# Editing an antibody against a molybdopterin synthase subunit

The target is the molybdopterin synthase sulfur carrier subunit from an Omnitrophica bacterium.

Target sequence: MMKTIRIQYFARLREDRGQSEEEWSTDCRSVKELYAQLQAAHGLSLAPASVRPAVNGAYTTWETELNDRDEVVFIPPVAGG

Starting antibody Fv, numbered sequentially along each chain: VH: QVQLVQSGAELKKPGSSVKVSCKASGYTGTRYSINWVKQAPGQGLEWIGRILVEIGLTHYNQDFKDKATLTVDKSTNTAYMELSSLRSEDTAVYYCARNDPTGMPDWGQGTLVTVSS VL: DIQMTQSPSTLSASVGDRVTITCKASENVQSYLSWYQQKPGKAPKLLIYGASSLHTGVPSRFSGSGSGTDFTLTISSLQPDDFATYYCGQGKGIPVTFGQGTKVEVK

The two are predicted to dock like this:
């Protein structure tokens, strides 16, 4: 099922993408599949193992299923505070 | 011991505002979310919103988007909720609660906000 | 919004009874369902997360089951400390929503 996901990028991932946010239309089922799709499309440099996903403001697992209009954030390792 | 300690009870007049604090102690780092929950007298639980502390990202219940403003001060590990344009129906106990993958395991003691008309 | 409906709203029970409370979500929430206990004048206390996982320090007489839309909290042998109000809450969607509560009271 086609859905529109609101994505926010921080730190290295924002640099990789070249912008801080986007809306992304996809039929991906899980957060893991979404990240793989974005990685292929935009050349994101970080492997899933070094990134923590959050959906709608809550840290979650890579197996979380996506709903239409979910806000997904990928949080890379943060250097310093 | 991980604890959330909220500021004390408030007695407010209609039309004013209030800022409730929620200080986290015993935590290391900033990798959690703070939720705010309203419980009016004799009523159930109503989620107001949450703030992802590490990056300051907020999510609001649409019913509260013009009522509540969530912020965080990472240097003091303190979350804040400001309620504006107070009305009698805003009288409630307000809780903060830490969110992690296991749900909301830690709750503050609650802050009673009374709005007298 | 995902609506959470609890049954029953009030339940009278005696110490030693097996107590069952149900929670139905209006949409699939997977296993992002938690159960909370609340006593008068106190904050809610997490009992069960992920539909069936027992939170640290919670007695083993509490258990949770279900996934998707239908969830159950069971107290295998009710104790005096268990007279309280119970809430389910879903964390899958925005806004986070709770059931209306189930008051478990002395028969």
């Amino acid at each position: 099922m086609m859905k529109t996901i609101r994505i926010q990028y921080f730190a290295r991932l924002r640099e990789d993408r070249g912008q801080s946010e986007e809306e992304w239309s996809t039929d991906c089922r899980s957060v893991k599949e979404l990240y793989a799709q974005l990685q292929a499309a935009h050349g994101l440099s970080l492997a899933p193992a070094s990134v923590r996903p959050a959906v709608n403001g809550a840290y979650t697992t890579w197996e979380t299923e996506l709903n239409d209009r979910d806000e997904v954030v990928f949080i890379p390792p943060v250097a310093g505070g | 011991q991980v604890q959330l300690v909220q500021s004390g009870a408030e007695l407010k007049k209609p039309g004013s505002s209030v800022k409730v604090s929620c200080k986290a102690s015993g935590y290391t780092g900033t990798r959690y979310s703070i939720n705010w929950v309203k419980q009016a007298p004799g009523q159930g639980l109503e989620w107001i919103g949450r703030i992802l502390v590490e990056i300051g990202l907020t999510h609001y219940n649409q019913d509260f988007k013009d009522k509540a403003t969530l912020t965080v001060d990472k240097s003091t590990n303190t979350a804040y909720m400001e309620l504006s344009s107070l009305r009698s129906e805003d009288t409630a106990v307000y809780y903060c609660a830490r969110n992690d993958p296991t749900g909301m395991p830690d709750w503050g003691q609650g802050t009673l906000v009374t709005v007298s008309s | 919004d995902i609506q959470m409906t609890q049954s029953p709203s009030t339940l009278s029970a005696s110490v030693g009874d097996r107590v069952t409370i149900t929670c139905k979500a209006s949409e699939n929430v997977q296993s992002y369902l938690s159960w909370y206990q609340q006593k008068p004048g106190k904050a809610p206390k997490l009992l069960i997360y992920g539909a069936s996982s027992l939170h640290t320090g919670v007695p083993s007489r509490f258990s949770g089951s279900g996934s998707g839309t239908d969830f159950t909290l069971t107290i295998s042998s009710l104790q005096p400390d268990d007279f309280a109000t119970y809430y389910c809450g879903q964390g899958k969607g925005i806004p986070v929503t709770f059931g209306q509560g189930t008051k478990v009271e002395v028969k």

All structures and outcomes here come from computed predictions, and no affinity has been measured.

## 1. VH R31E / VL I94V

VH R31, in CDR-H1, packs against target Y59 and the like-charged R52. VL I94, in CDR-L3, rests on target N56. Predicted affinity is essentially unchanged, so the starting design remains the baseline. E31 forms a salt bridge with R52, and V94 still reaches N56. Either the charge pairing adds little or the smaller valine offsets it.

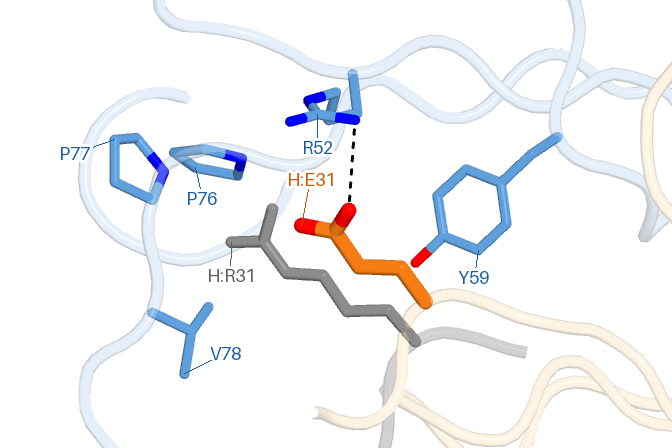
VH R31E near target R52 and Y59, with the old side chain gray, the new one orange and target residues blue. In every panel, a dashed line is a polar contact in that particular model; the description keeps to bonds found in a majority of the models.

## 2. VH E54Y

VH E54, in CDR-H2, hydrogen-bonds to target Y59. The mutant is a far poorer predicted binder. It has no reliable placement on the target, so crowding by the bulky ring is only a guess.

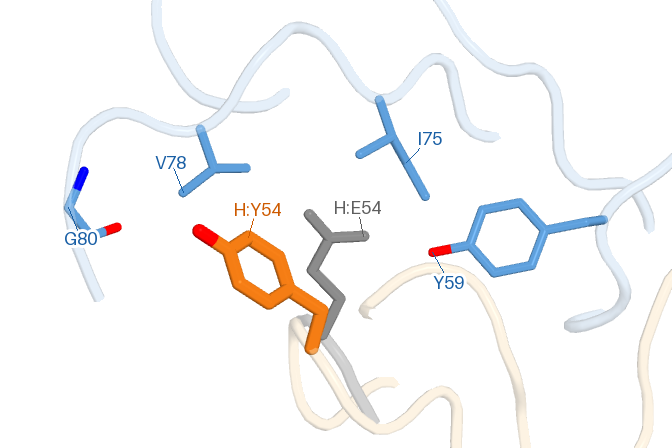
VH E54Y, overlaid on the baseline pose, near target Y59, I75 and V78.

## 3. VH R31E/P101L

VH R31 again faces target R52 and Y59, while VH P101, in CDR-H3, only grazes Y59. This mutant is predicted to bind more tightly and becomes the baseline. E31 pairs with R52, and L101 lies against target Y59, T60 and T61. Charge matching and added packing could both contribute.

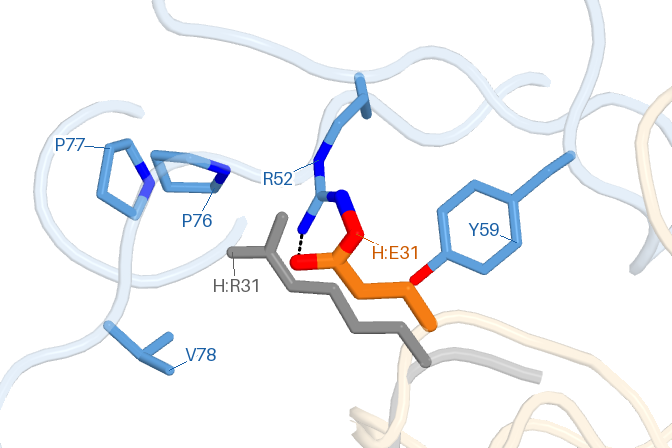
VH R31E beside target R52 and Y59.

## 4. VH H59N

VH H59, in CDR-H2, packs on target N56 and G57 and hydrogen-bonds to E71. Predicted affinity is lower, and the edit is dropped. Asparagine bonds to both E71 and the G57 backbone, and VL Q30 gains a bond to the target E65 backbone. These apparently cannot replace the ring's packing.

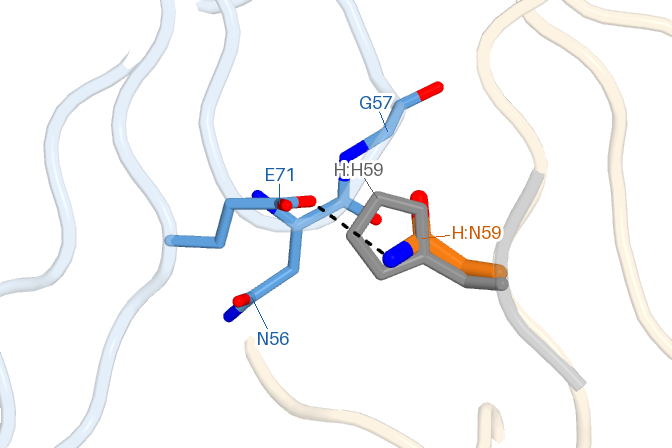
VH H59N with target N56, G57 and E71.

## 5. VL Q30N

VL Q30, in CDR-L1, packs against and hydrogen-bonds to target E65. The mutant is a poorer predicted binder. The shorter amide scarcely reaches E65, and VL Y32 loses its packing on target T64, suggesting that the edit affects more than its own contact.

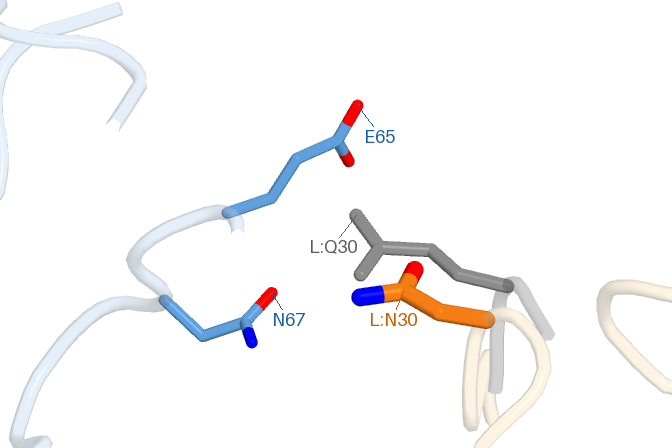
VL Q30N near target E65 and N67.

## 6. VH R50F

VH R50, in CDR-H2, hydrogen-bonds to the backbone of target N56 and lies against G57 and A58. Predicted affinity is much lower. No dependable pose emerges, but phenylalanine's side chain cannot donate a hydrogen bond, which plausibly matters against this loop backbone.

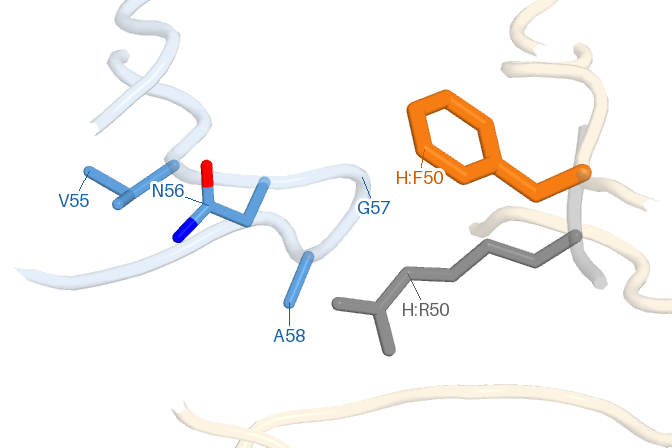
VH R50F beside target N56, G57 and A58.

## 7. VH L101P

This edit restores proline where VH L101 packs on target Y59, T60 and T61. The mutant is predicted to bind more weakly, so leucine stays. Proline makes no lasting contact. Because VH E31 is still present, this isolates a contribution from leucine to the gain in mutant 3.

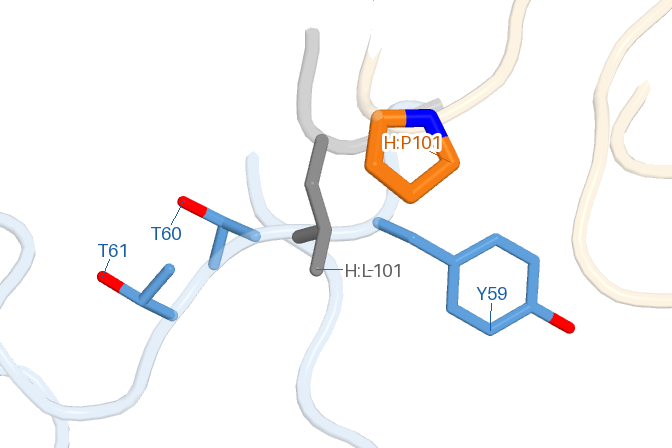
VH L101P near target Y59, T60 and T61.

## 8. VL Q30L

Leucine replaces the VL glutamine that bonds to and packs on target E65. The result is a much poorer predicted binder. Its pose is too uncertain to read, though a purely hydrophobic side chain may be ill suited to this polar patch.

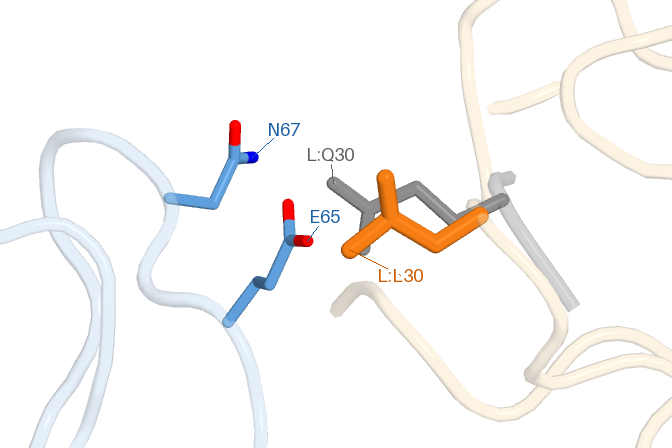
VL Q30L near target E65 and N67.

## 9. VH L101N

VH L101, lying along target Y59, T60 and T61, becomes a polar residue of similar size. Predicted affinity is lower. Asparagine only brushes Y59 and T61, suggesting that leucine's nonpolar surface is what fits here.

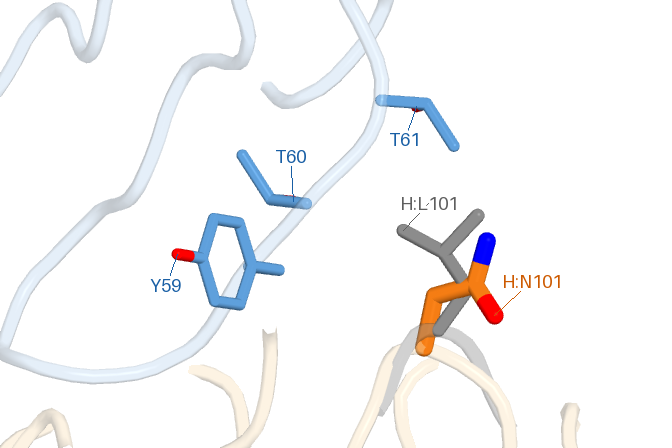
VH L101N with target Y59, T60 and T61.

## 10. VH I34M

VH I34, in CDR-H1, has no regular contact with the target. The mutant is a better predicted binder and becomes the baseline. Methionine has no regular contact either, so the interface does not explain the gain. This position usually points into the antibody core and might influence how the loop sits.

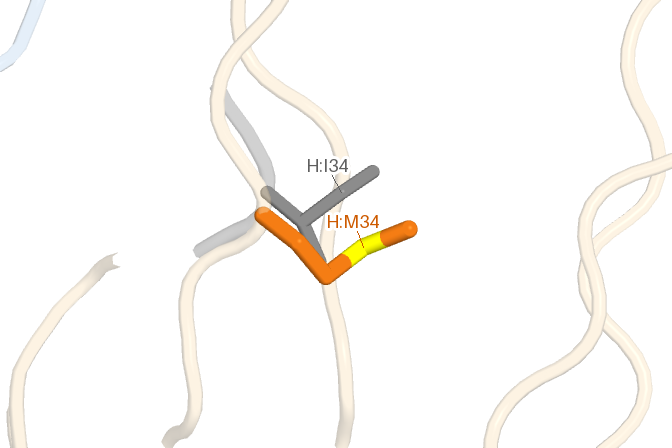
VH I34M, with no target residue close enough to draw.

## 11. VL Q30N

This edit returns on the new baseline, where VL Q30 packs on target E65. The mutant is predicted to bind far more weakly. N30 does hydrogen-bond to E65 this time, but VL Y32 again loses its packing on target T64. That shared loss may matter more than whether asparagine finds a partner.

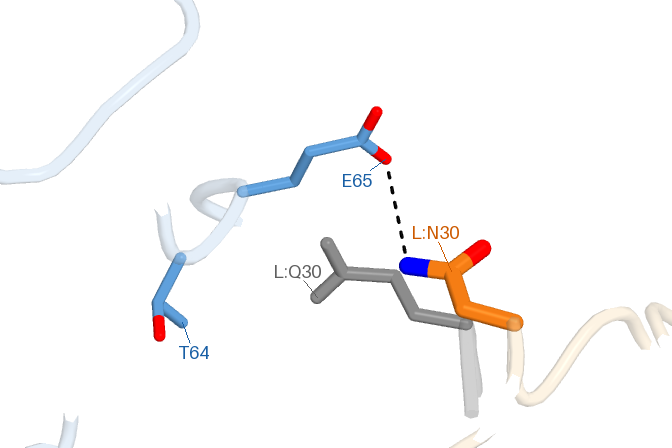
VL Q30N beside target T64 and E65.

## 12. VH L52V

VH L52, in CDR-H2, touches target G57 and Y59 in a loop and I75 on a strand. Predicted affinity is lower. Valine keeps the loop contacts but misses I75, probably because it is too short. VL K92 also loses its bond to the target E65 backbone.

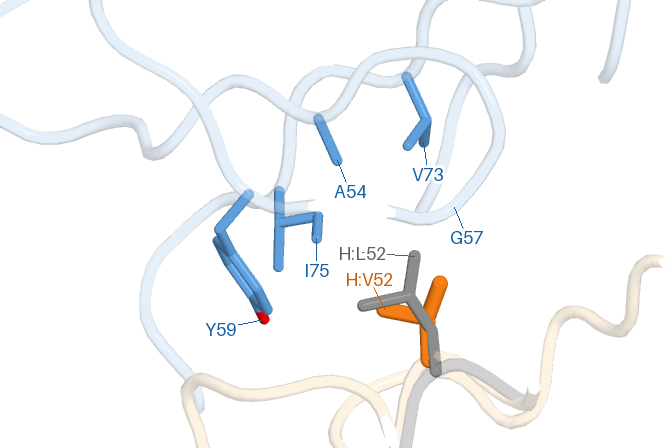
VH L52V among target G57, Y59 and I75.

## 13. VH E54Y

In the current baseline, VH E54 only skims target Y59, I75 and V78. Tyrosine gives a poorer predicted binder, though by less than in mutant 2. The ring now packs on I75 and V78, so the contacts leave the loss unexplained.

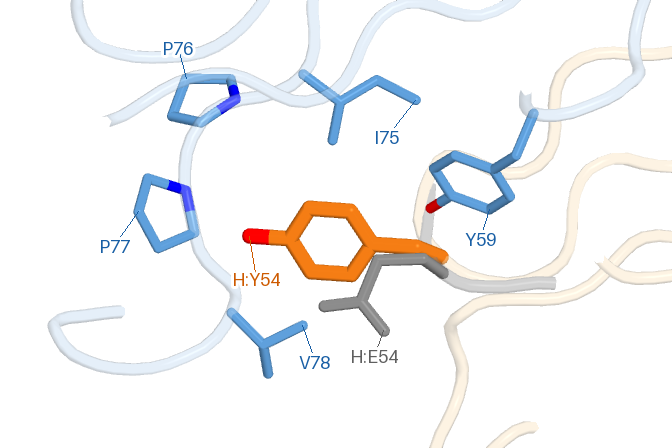
VH E54Y near target Y59, I75 and V78.

## 14. VH E31G/L52Q

VH E31 pairs with target R52 and packs on Y59, while VH L52 touches target G57, Y59 and I75. Predicted affinity is far lower. The complex cannot be modelled with confidence. Removing the salt bridge or putting an amide on a largely nonpolar patch could each be responsible.

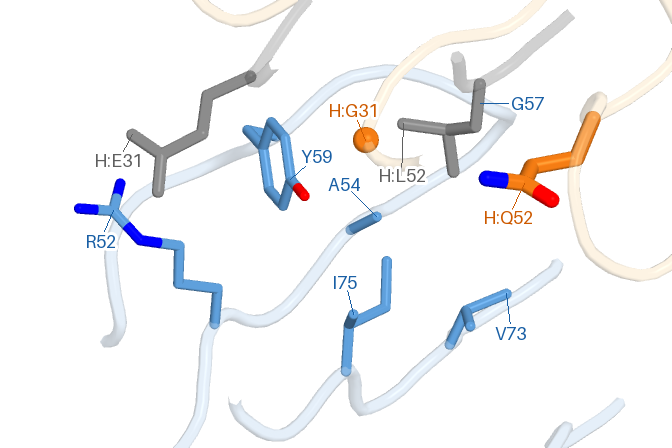
VH E31G/L52Q with target R52, G57, Y59 and I75.

## 15. VH E31F/I55S

VH E31 holds the salt bridge to target R52, and VH I55, in CDR-H2, packs on target F10 and I75. The mutant is predicted to bind much more weakly. No trustworthy pose results. The edits remove a charge and a hydrophobic side chain together, so their costs cannot be separated.

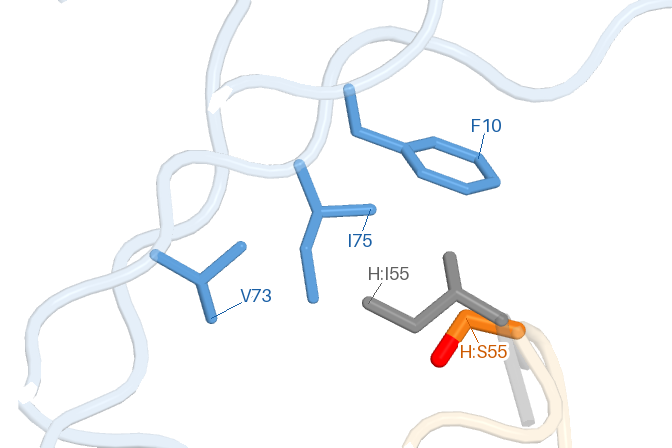
VH I55S, overlaid on the baseline pose, near target F10, V73 and I75.

## 16. VH E54M/L101I

VH E54 lightly touches target Y59, I75 and V78, and VH L101 packs on Y59 and T60. The pair makes a poorer predicted binder. M54 rests on V78, while I101 touches T60 and T61 but leaves Y59. Isoleucine's different branching may fit less well, although either edit could be at fault.

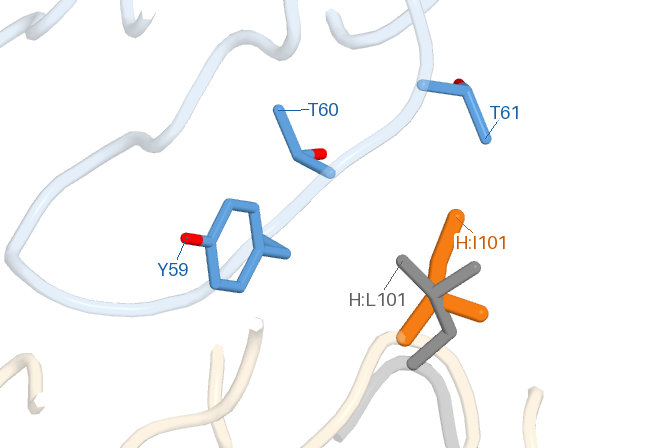
VH L101I beside target Y59, T60 and T61.

## 17. VH L52V / VL Q30Y

VH L52 contacts target G57, Y59 and I75, and VL Q30 contacts E65. Predicted affinity is much lower. The antibody shifts, leaving V52 with only glancing contacts and Y30 on target N67. VH L57 trades target Q8 for F10, and VH H59 loses N56 and G57. New packing by VH E54 on target I75 and VL Y32 on V55 does not compensate. L52V alone cost less, so tyrosine probably adds to the loss.

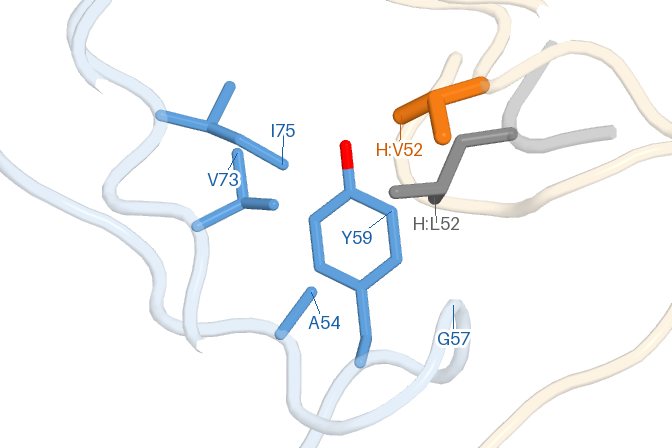
VH L52V near target G57, Y59 and I75.

## 18. VL K92R

VL K92, in CDR-L3, forms a salt bridge with target D70, hydrogen-bonds to the E65 backbone and uses its own backbone to bond to N56. The mutant is predicted to bind more tightly and is kept. Arginine preserves all three interactions and adds packing on N67, plausibly through its broader, flat tip.

Elsewhere, VL Q30 trades packing on target E65 for a hydrogen bond to N67, and VH H59 loses G57. VH L101 gives up packing on target Y59 but gains A58 and a backbone-to-backbone bond with Y59.

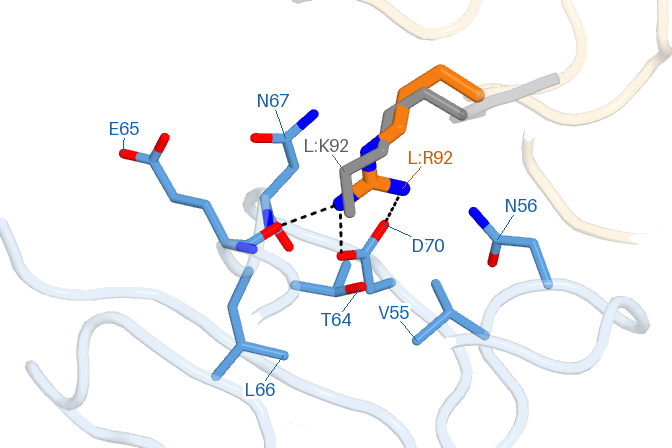
VL K92R with target N56, E65, N67 and D70.

## The resulting design

The best design carries VH R31E/I34M/P101L and VL K92R. It is a far better predicted binder than the starting antibody, although its modelled interface is only moderately confident.

Final sequence: VH: QVQLVQSGAELKKPGSSVKVSCKASGYTGTEYSMNWVKQAPGQGLEWIGRILVEIGLTHYNQDFKDKATLTVDKSTNTAYMELSSLRSEDTAVYYCARNDLTGMPDWGQGTLVTVSS VL: DIQMTQSPSTLSASVGDRVTITCKASENVQSYLSWYQQKPGKAPKLLIYGASSLHTGVPSRFSGSGSGTDFTLTISSLQPDDFATYYCGQGRGIPVTFGQGTKVEVK

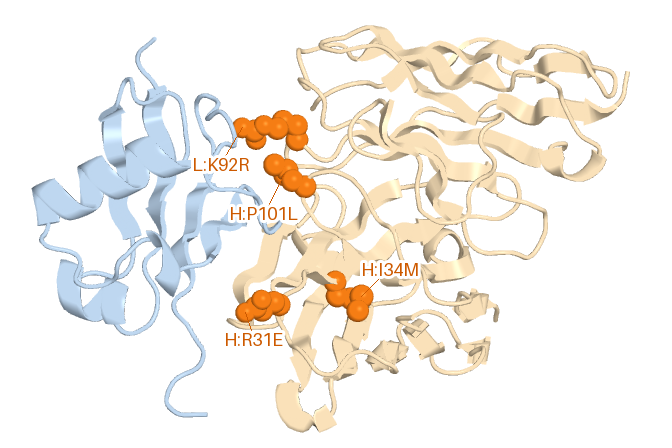
The final complex, with the target pale blue, the antibody pale orange and side chains that differ from the start as orange spheres.

## What this target wants

The predictions favor a close fit around the target loop from N56 to T60. VH R50 and S33 hydrogen-bond to its backbone, VH H59 packs on N56 while bonding to E71, and VL I94 also rests on N56. Leucine suits VH 101 better than proline or asparagine.

Next to this loop, the models favor hydrophobic side chains with enough reach: VH L52 spans target A54, G57, Y59 and I75, and VH I55 covers F10 and I75. VH L57 adds packing on target Q8. The evidence is firmer for L52, since I55 was only changed alongside another edit.

On the VL side, the predictions favor arginine at 92, opposite target D70, and glutamine at 30, near E65 and N67. Glutamate at VH 31 complements target R52, but its benefit was never isolated. Methionine at VH 34 is favored without any steady target contact.

The predictions argue against shortening VH L52, replacing VH R50 with phenylalanine or VH H59 with asparagine, putting tyrosine at VH 54, and using asparagine or leucine at VL 30. Several such edits create new contacts yet lower predicted affinity, so each gain has to be weighed against what the rest of the interface gives up.